# Side-chain replacements in a nanobody against a Myxococcota ABM domain

The surface covered by this nanobody combined helices, β-strands and a loop, with a hydrophobic centre and charged edges. It belonged to an ABM domain-containing protein from Myxococcota. All structures and binding outcomes were computational predictions, and none was measured experimentally.

Target sequence: MFGLFGTFVAVEGQREALTSKLLKVAELMEAVPACLLYVVSTSASQPDVVSVTEVWKDETAHGASLSMPGVRDLIRSTMPLVSSVPESTRFTPVGGKGLASLAGASNDAK

Starting nanobody: QVQLVESGGGLVQAGGSLRLSCAASGFTTDFNFDYWYRQAPGKEREWVAAIFSFSGRTRYADSVKGRFTISRDNAKNTVYLQMNSLKPEDTAVYYCNVIELIGFYDRERYWGQGTQVTVSA

In silico complex, binder last:
Amino acid sequence: MFGLFGTFVAVEGQREALTSKLLKVAELMEAVPACLLYVVSTSASQPDVVSVTEVWKDETAHGASLSMPGVRDLIRSTMPLVSSVPESTRFTPVGGKGLASLAGASNDAK
Amino acid sequence: QVQLVESGGGLVQAGGSLRLSCAASGFTTDFNFDYWYRQAPGKEREWVAAIFSFSGRTRYADSVKGRFTISRDNAKNTVYLQMNSLKPEDTAVYYCNVIELIGFYDRERYWGQGTQVTVSA
Repeated sequence: MFGLFGTFVAVEGQREALTSKLLKVAELMEAVPACLLYVVSTSASQPDVVSVTEVWKDETAHGASLSMPGVRDLIRSTMPLVSSVPESTRFTPVGGKGLASLAGASNDAK
Repeated sequence: QVQLVESGGGLVQAGGSLRLSCAASGFTTDFNFDYWYRQAPGKEREWVAAIFSFSGRTRYADSVKGRFTISRDNAKNTVYLQMNSLKPEDTAVYYCNVIELIGFYDRERYWGQGTQVTVSA
């Protein structure tokens, strides 16, 4: 498994628009079995921040998704809404509540 | 292969102007953030200016605000730094720097070879 925490800082006043773009990316991931989790979150204490939590079957599958039709267009339309280069932290999911369900569902998905 | 080539440096008297150019080629995407940095002898390289082409936003170091202007010609894939009201403390090697985004998070950072700017009193 491959995990990714992404952090986006919106241009002042644009957090809602940025969230909407990232939720459209999440909608595209519904058709991608190797994407096990794609959650868009906001923070009350950081009003310009939007975060994305991702879990993938492997890093190669994440990399392949960047070439999907629609994903590049969403990246292009999202970047005017961010005030800086997005940051990420890579992680390896090792266990915990909910993780076995993600792995089992992906392996059995067609 | 990505290449960044700076030009436009030279010798100028204090109060004068120069226009730097950074011609870029070889990127695999069009998702770029453009910067100028400078390094004076014996000092660390410091950030000078940034342009975020997708939003058109620009940012400047306090030491150059009101005197320097960063701009971009997307058709020529070239970034400019217009430097006005130059001071001897602006003397440095000026570097263009580009961050190419691969997707949202992955990035490649590229540097030019630098161009010398010398401002005489």

Numbering ran sequentially along each chain, without an antibody scheme. All replacements were in the nanobody, and each variant was compared with the parent sequence, meaning the best design up to that point.

## 1. p.Phe54Tyr and p.Leu101Lys

Phe54 in CDR2 lay against target Met79 and Pro80, and Leu101 in CDR3 also touched Met79. The double variant was predicted to bind worse. It could not be placed reliably on the target. Added polarity beside the methionine may have been unfavourable, but neither replacement could be singled out.

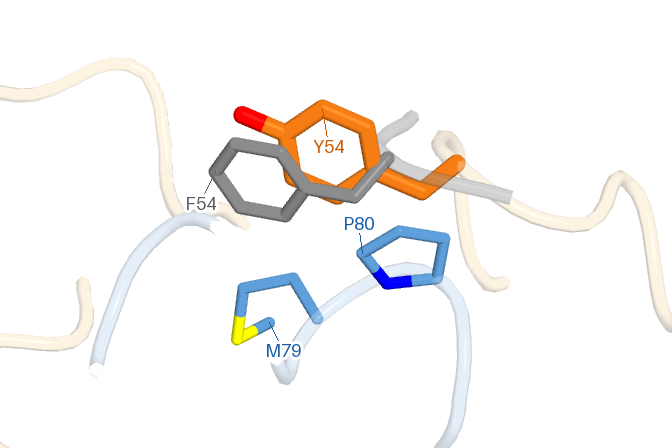
The p.Phe54Tyr site with target Met79 and Pro80; close-ups show old side chains in gray, new ones in orange and target residues in blue. These views use one predicted model apiece and draw its polar contacts as dashes; some don't hold up in repeat predictions, and the text doesn't count them.

## 2. p.Arg57Ser

Arg57 in CDR2 rested on target Val11. Shortening it was predicted to be neutral. Serine only grazed target Ser83, and nanobody Phe33 lost contact with target Met79. The arginine had apparently contributed little.

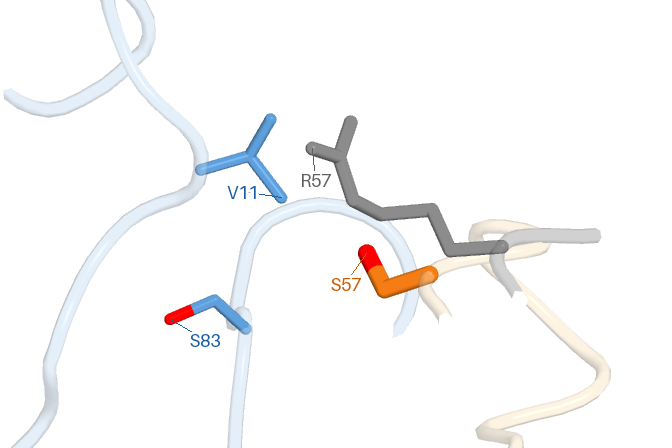
p.Arg57Ser with target Val11 and Ser83.

## 3. p.Phe31Met

Phe31 in CDR1 contacted Ile75 and Arg76 on a target helix. Methionine was predicted to be harmless but was not retained. It brushed those residues and Arg72, suggesting that close aromatic packing was dispensable here.

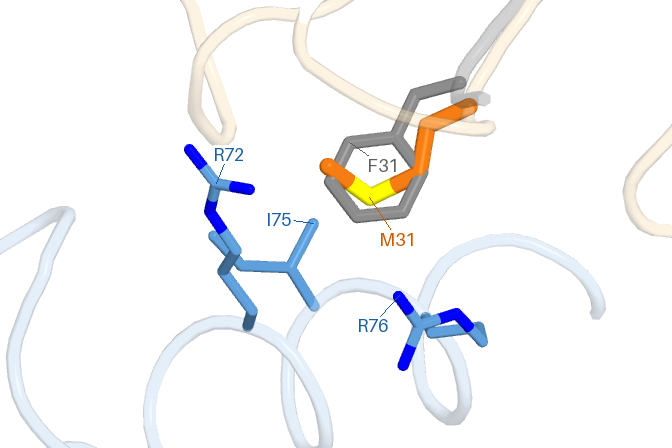
p.Phe31Met with target Arg72, Ile75 and Arg76.

## 4. p.Phe104Tyr and p.Tyr105Asn

In CDR3, Phe104 sat among target Phe8, Leu22, Val25, Ile75, Thr78 and Met79. Tyr105 covered target Leu4, Gly6, Phe8, Pro86 and Ser88 and hydrogen-bonded to Glu54. This variant was expected to be a weaker binder. No dependable binding mode emerged. Removing a ring from the hydrophobic centre was a plausible cause, although the replacements were not separated.

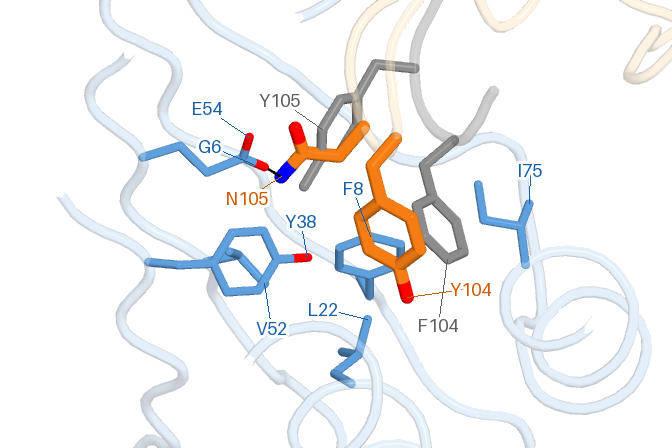
p.Phe104Tyr and p.Tyr105Asn with nearby target residues, including Phe8, Leu22 and Glu54.

## 5. p.Phe52Asn

Phe52 in CDR2 made only marginal contact with target Ser83. Asparagine was predicted to be beneficial and entered the parent sequence. It hydrogen-bonded to the backbone of target Met79 and Val82. A small amide probably suited the exposed backbone at this helix end better than a ring did.

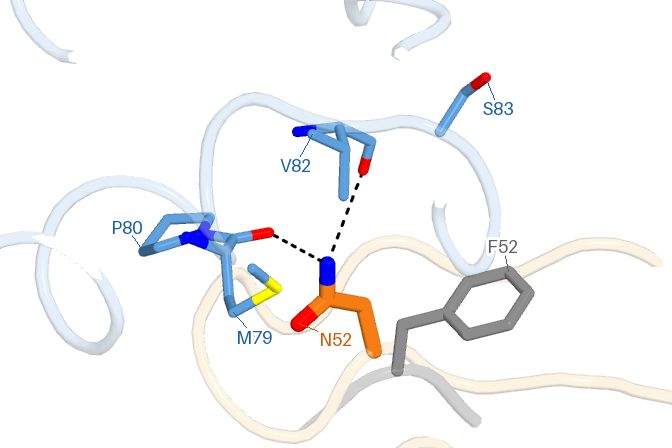
p.Phe52Asn with target Met79, Pro80, Val82 and Ser83.

## 6. p.Arg107Lys

Arg107 in CDR3 touched target Val85, hydrogen-bonded to the Pro86 backbone and formed a salt bridge with Glu87. The replacement was predicted to be neutral, so arginine stayed. Lysine kept only the salt bridge, implying that the other contacts added little.

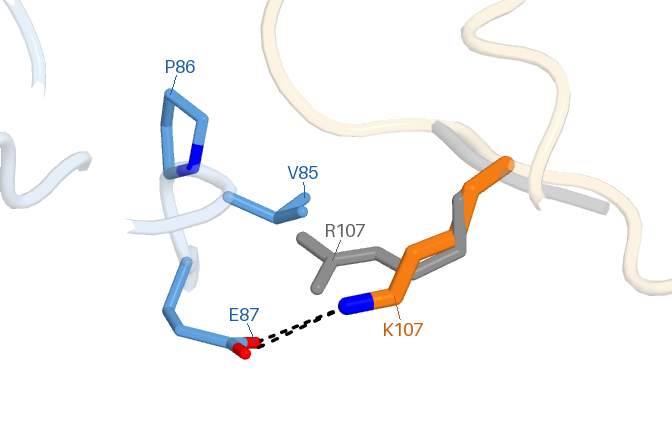
p.Arg107Lys with target Val85, Pro86 and Glu87.

## 7. p.Asp30Glu and p.Gly103Tyr

Asp30 in CDR1 formed a salt bridge with target Arg76, while Gly103 in CDR3 skimmed target Leu66 and Ile75. The pair was predicted to bind about as well as the parent sequence and was set aside. Glu30 paired with both target Arg72 and Arg76, and Tyr103 leaned on target His62 and Leu66. Nanobody Arg107 lost its salt bridge, perhaps offsetting these gains.

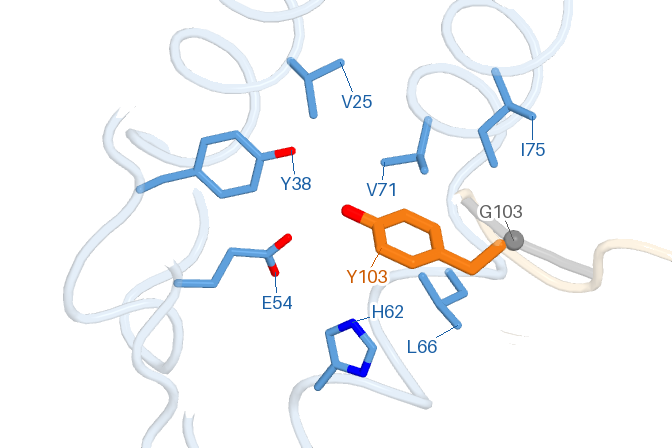
p.Gly103Tyr with nearby target residues, including His62, Leu66 and Ile75.

## 8. p.Phe54Ala and p.Arg57Tyr

Phe54 still lay on target Met79 and Pro80, whereas Arg57 now scarcely reached target Val11. Together, the replacements were predicted to be helpful, and both were carried forward. Alanine preserved the contacts of Phe54, and Tyr57 settled against target Val11 and Ser83. The ring may have been more useful at position 57, though either change could have driven the gain.

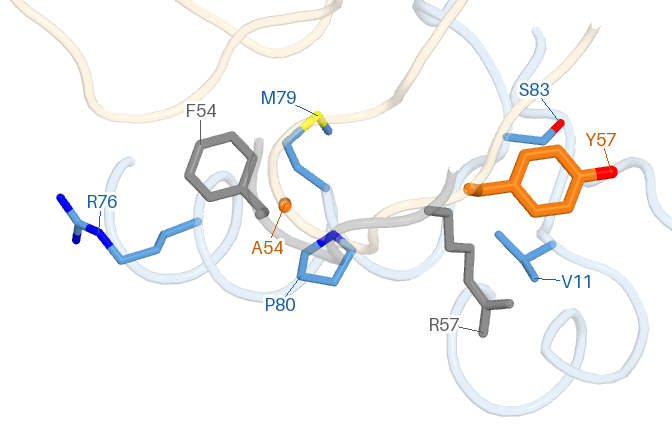
p.Phe54Ala and p.Arg57Tyr with target Val11, Arg76, Met79, Pro80 and Ser83.

## 9. p.Tyr105Phe

Tyr105 lay across target Leu4, Gly6, Phe8 and Pro86 through Ser88, and hydrogen-bonded to Glu54. Removing its hydroxyl was predicted to be neutral, and tyrosine remained. Phenylalanine kept the packing and added target Val52, which may have compensated for the lost hydrogen bond.

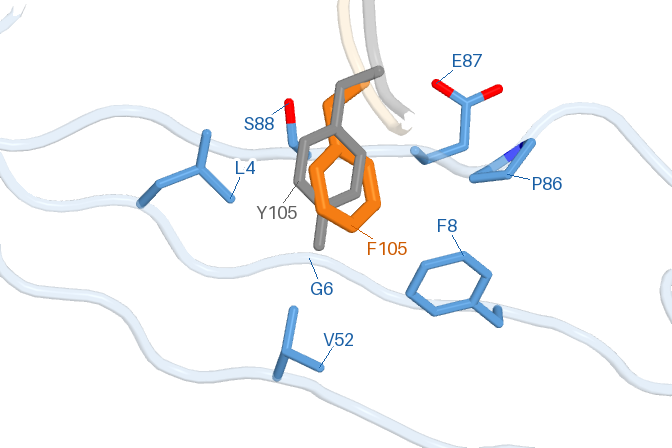
p.Tyr105Phe with target Leu4, Gly6, Phe8, Val52 and Pro86 through Ser88.

## 10. p.Thr28Asp and p.Ser55Asn

Thr28 in CDR1 had no consistent partner, and Ser55 in CDR2 touched target Pro80. This variant was expected to be a stronger binder and became the parent sequence. Asn55 added hydrogen bonds to the backbone of target Pro80 and Val82, while Asp28 lightly touched target Arg76. Nanobody Phe33 and Leu101 gained contact with target Pro86, and Phe104 exchanged target Leu22 and Thr78 for Leu74. Backbone bonding, charge complementarity or both could have been responsible.

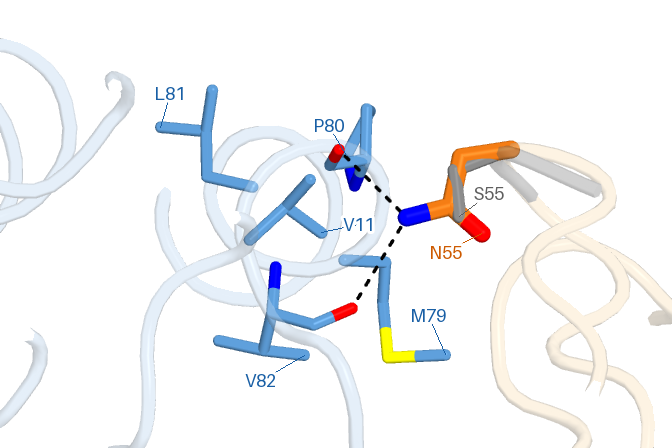
p.Ser55Asn with target Val11 and Met79 through Val82.

## 11. p.Phe31Trp and p.Asn52Arg

Phe31 contacted target Arg72, Ile75 and Arg76, and Asn52 bonded to the backbone of target Met79 and Val82. The combination was predicted to be strongly deleterious. Trp31 exchanged Arg72 for Met79, while Arg52 touched target Ser83 and kept only the Val82 bond. Nanobody Phe33 lost target Met79, Val82 and Pro86, although Phe104 gained contacts. One or both larger side chains may have displaced Phe33.

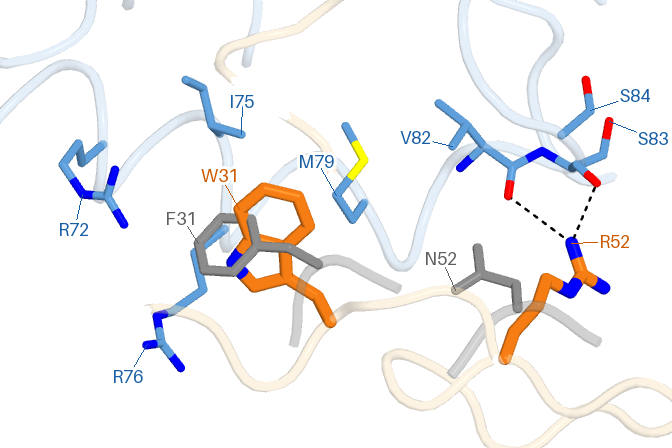
p.Phe31Trp and p.Asn52Arg with nearby target residues, including Arg76, Met79 and Val82.

## 12. p.Asp30Val and p.Gly103Phe

Asp30 paired with target Arg76, and Gly103 lay loosely beside target Leu66 and Ile75. The variant was predicted to bind far worse. Phe103 packed against both residues, but Val30 could not form the salt bridge. Nanobody Phe33 and Leu101 also lost target Pro86, and Phe104 lost target Leu74. Because a ring at 103 had been tolerated alongside Glu30, the missing charge was the likelier, though unproven, cause.

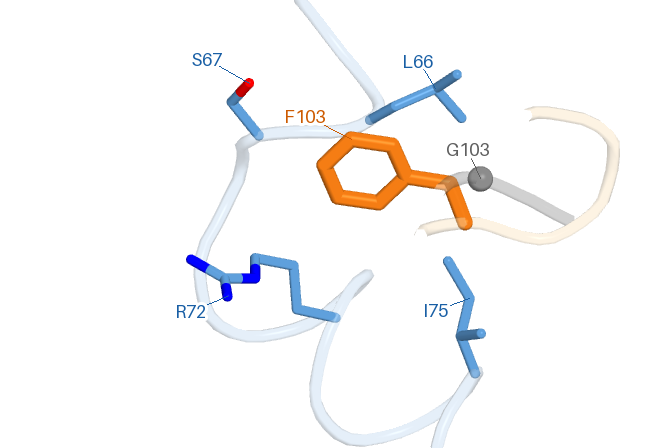
p.Gly103Phe with target Leu66, Ser67, Arg72 and Ile75.

## 13. p.Tyr105Phe

In the parent sequence now carrying Asp28 and Asn55, Tyr105 still covered the target strands and bonded to target Glu54. Here phenylalanine was predicted to be beneficial and was adopted. It lost that bond but added target Val52 and Glu87, and its backbone hydrogen-bonded to target Arg90. Nanobody Phe104 regained target Leu22 and Thr78, and Asp106 reached target Leu66, while Leu101 lost target Pro86. The contrast with variant 9 suggested that the surrounding sequence determined whether CDR3 could settle more favourably.

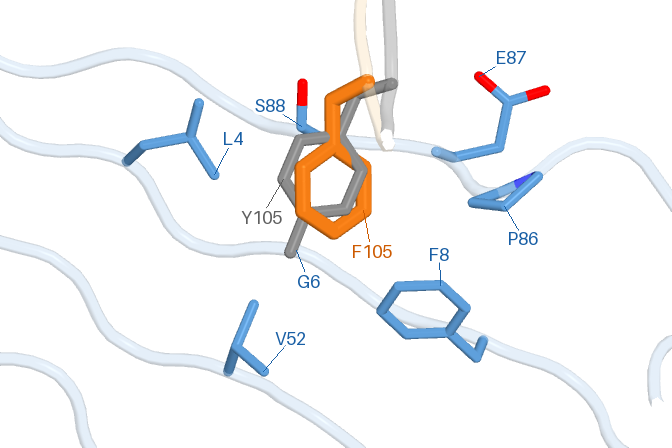
p.Tyr105Phe with target Leu4, Gly6, Phe8, Val52 and Pro86 through Ser88.

## 14. p.Tyr57Asn and p.Ile102Asn

Tyr57 rested on target Val11 and Ser83, while Ile102 in CDR3 grazed target Leu66 and Arg72. A much weaker binder was expected from this pair. Asn57 had no stable partner, and Asn102 only brushed Leu66. Nanobody Phe31 and Leu101 lost contact with target Arg72, and Asp30 no longer packed on target Arg76. Lost tyrosine packing or a disturbed CDR3 could have contributed; the earlier tolerance of Ser57 cautioned against blaming position 57 alone.

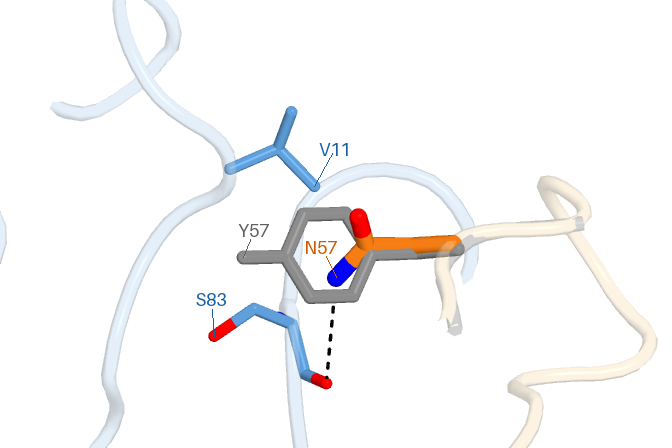
p.Tyr57Asn with target Val11 and Ser83.

## 15. p.Leu101Met

Leu101 touched target Met79, and its backbone hydrogen-bonded to target Arg72. Methionine was predicted to be harmful. It kept Met79 and reached target Val85, but the hydrogen bond disappeared. Nanobody Asp30, Phe31 and Phe104 lost packing on target Arg76, Arg72 and Leu22, respectively. Branched leucine may have positioned the loop better than flexible methionine.

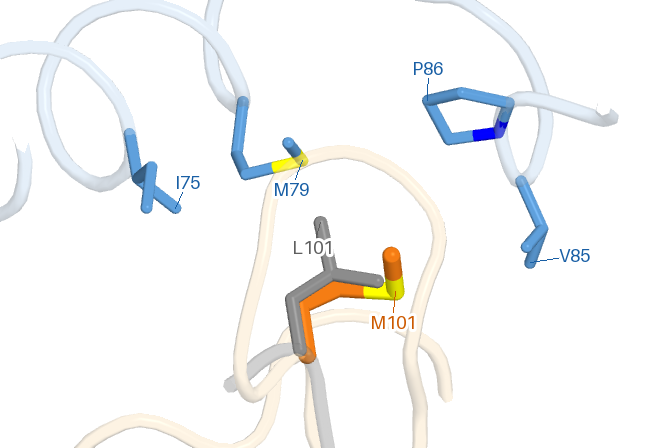
p.Leu101Met with target Ile75, Met79, Val85 and Pro86.

## 16. p.Phe104Tyr

Phe104 occupied the pocket lined by target Phe8, Leu22, Val25, Leu74, Ile75 and Thr78. Tyrosine was predicted to be neutral and was not retained. It kept most of the packing and hydrogen-bonded to target Thr78 and the Leu74 backbone, plausibly repaying the cost of burying a hydroxyl. This tolerance pointed towards p.Tyr105Asn as the problem in variant 4, albeit in a different background.

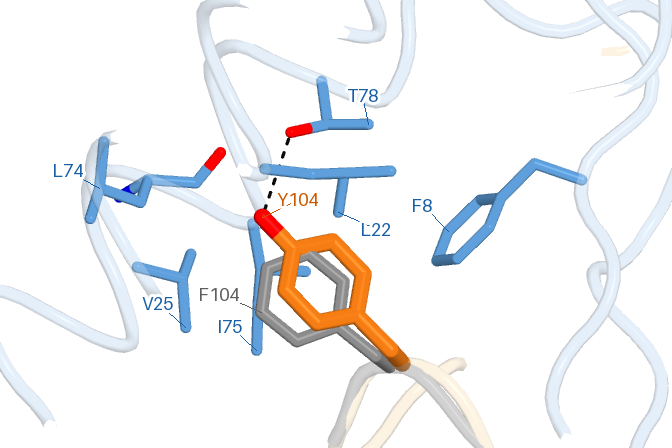
p.Phe104Tyr with target Phe8, Leu22, Val25, Leu74, Ile75 and Thr78.

## Best design and target preferences

Variant 13 was the best overall and was predicted to bind far better than the starting nanobody, with a confidently modelled interface. It carried p.Thr28Asp, p.Phe52Asn, p.Phe54Ala, p.Ser55Asn, p.Arg57Tyr and p.Tyr105Phe.

Final nanobody: QVQLVESGGGLVQAGGSLRLSCAASGFDTDFNFDYWYRQAPGKEREWVAAINSANGYTRYADSVKGRFTISRDNAKNTVYLQMNSLKPEDTAVYYCNVIELIGFFDRERYWGQGTQVTVSA

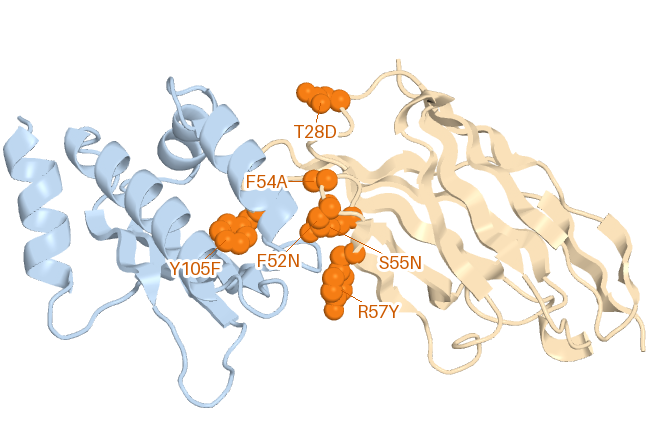
The final complex, with the target in pale blue, the nanobody in pale orange and side chains differing from the start as orange spheres.

The predictions favoured aromatic rings at nanobody positions 104 and 105, filling the target's hydrophobic pocket and covering its strands. Either phenylalanine or tyrosine served at 104, while phenylalanine was preferred at 105 in the later background. Nanobody Phe33, Ile99 and Leu101 extended this hydrophobic contact over target Met79 and Val85. In CDR2, the favoured arrangement was asparagine at 52 and 55 facing the target backbone from Met79 to Val82, with alanine at 54 and tyrosine at 57. At the edges, nanobody Asp28 and Asp30 paired with target Arg76, Asp106 with target Arg90, and Arg107 with target Glu87.

The predictions argued against methionine at nanobody position 101. On the less direct evidence of paired replacements, they also disfavoured losing the acid at 30 or the ring at 105, enlarging 31 and 52 together, and adding polarity at 54 with 101 or placing asparagine at 57 with 102.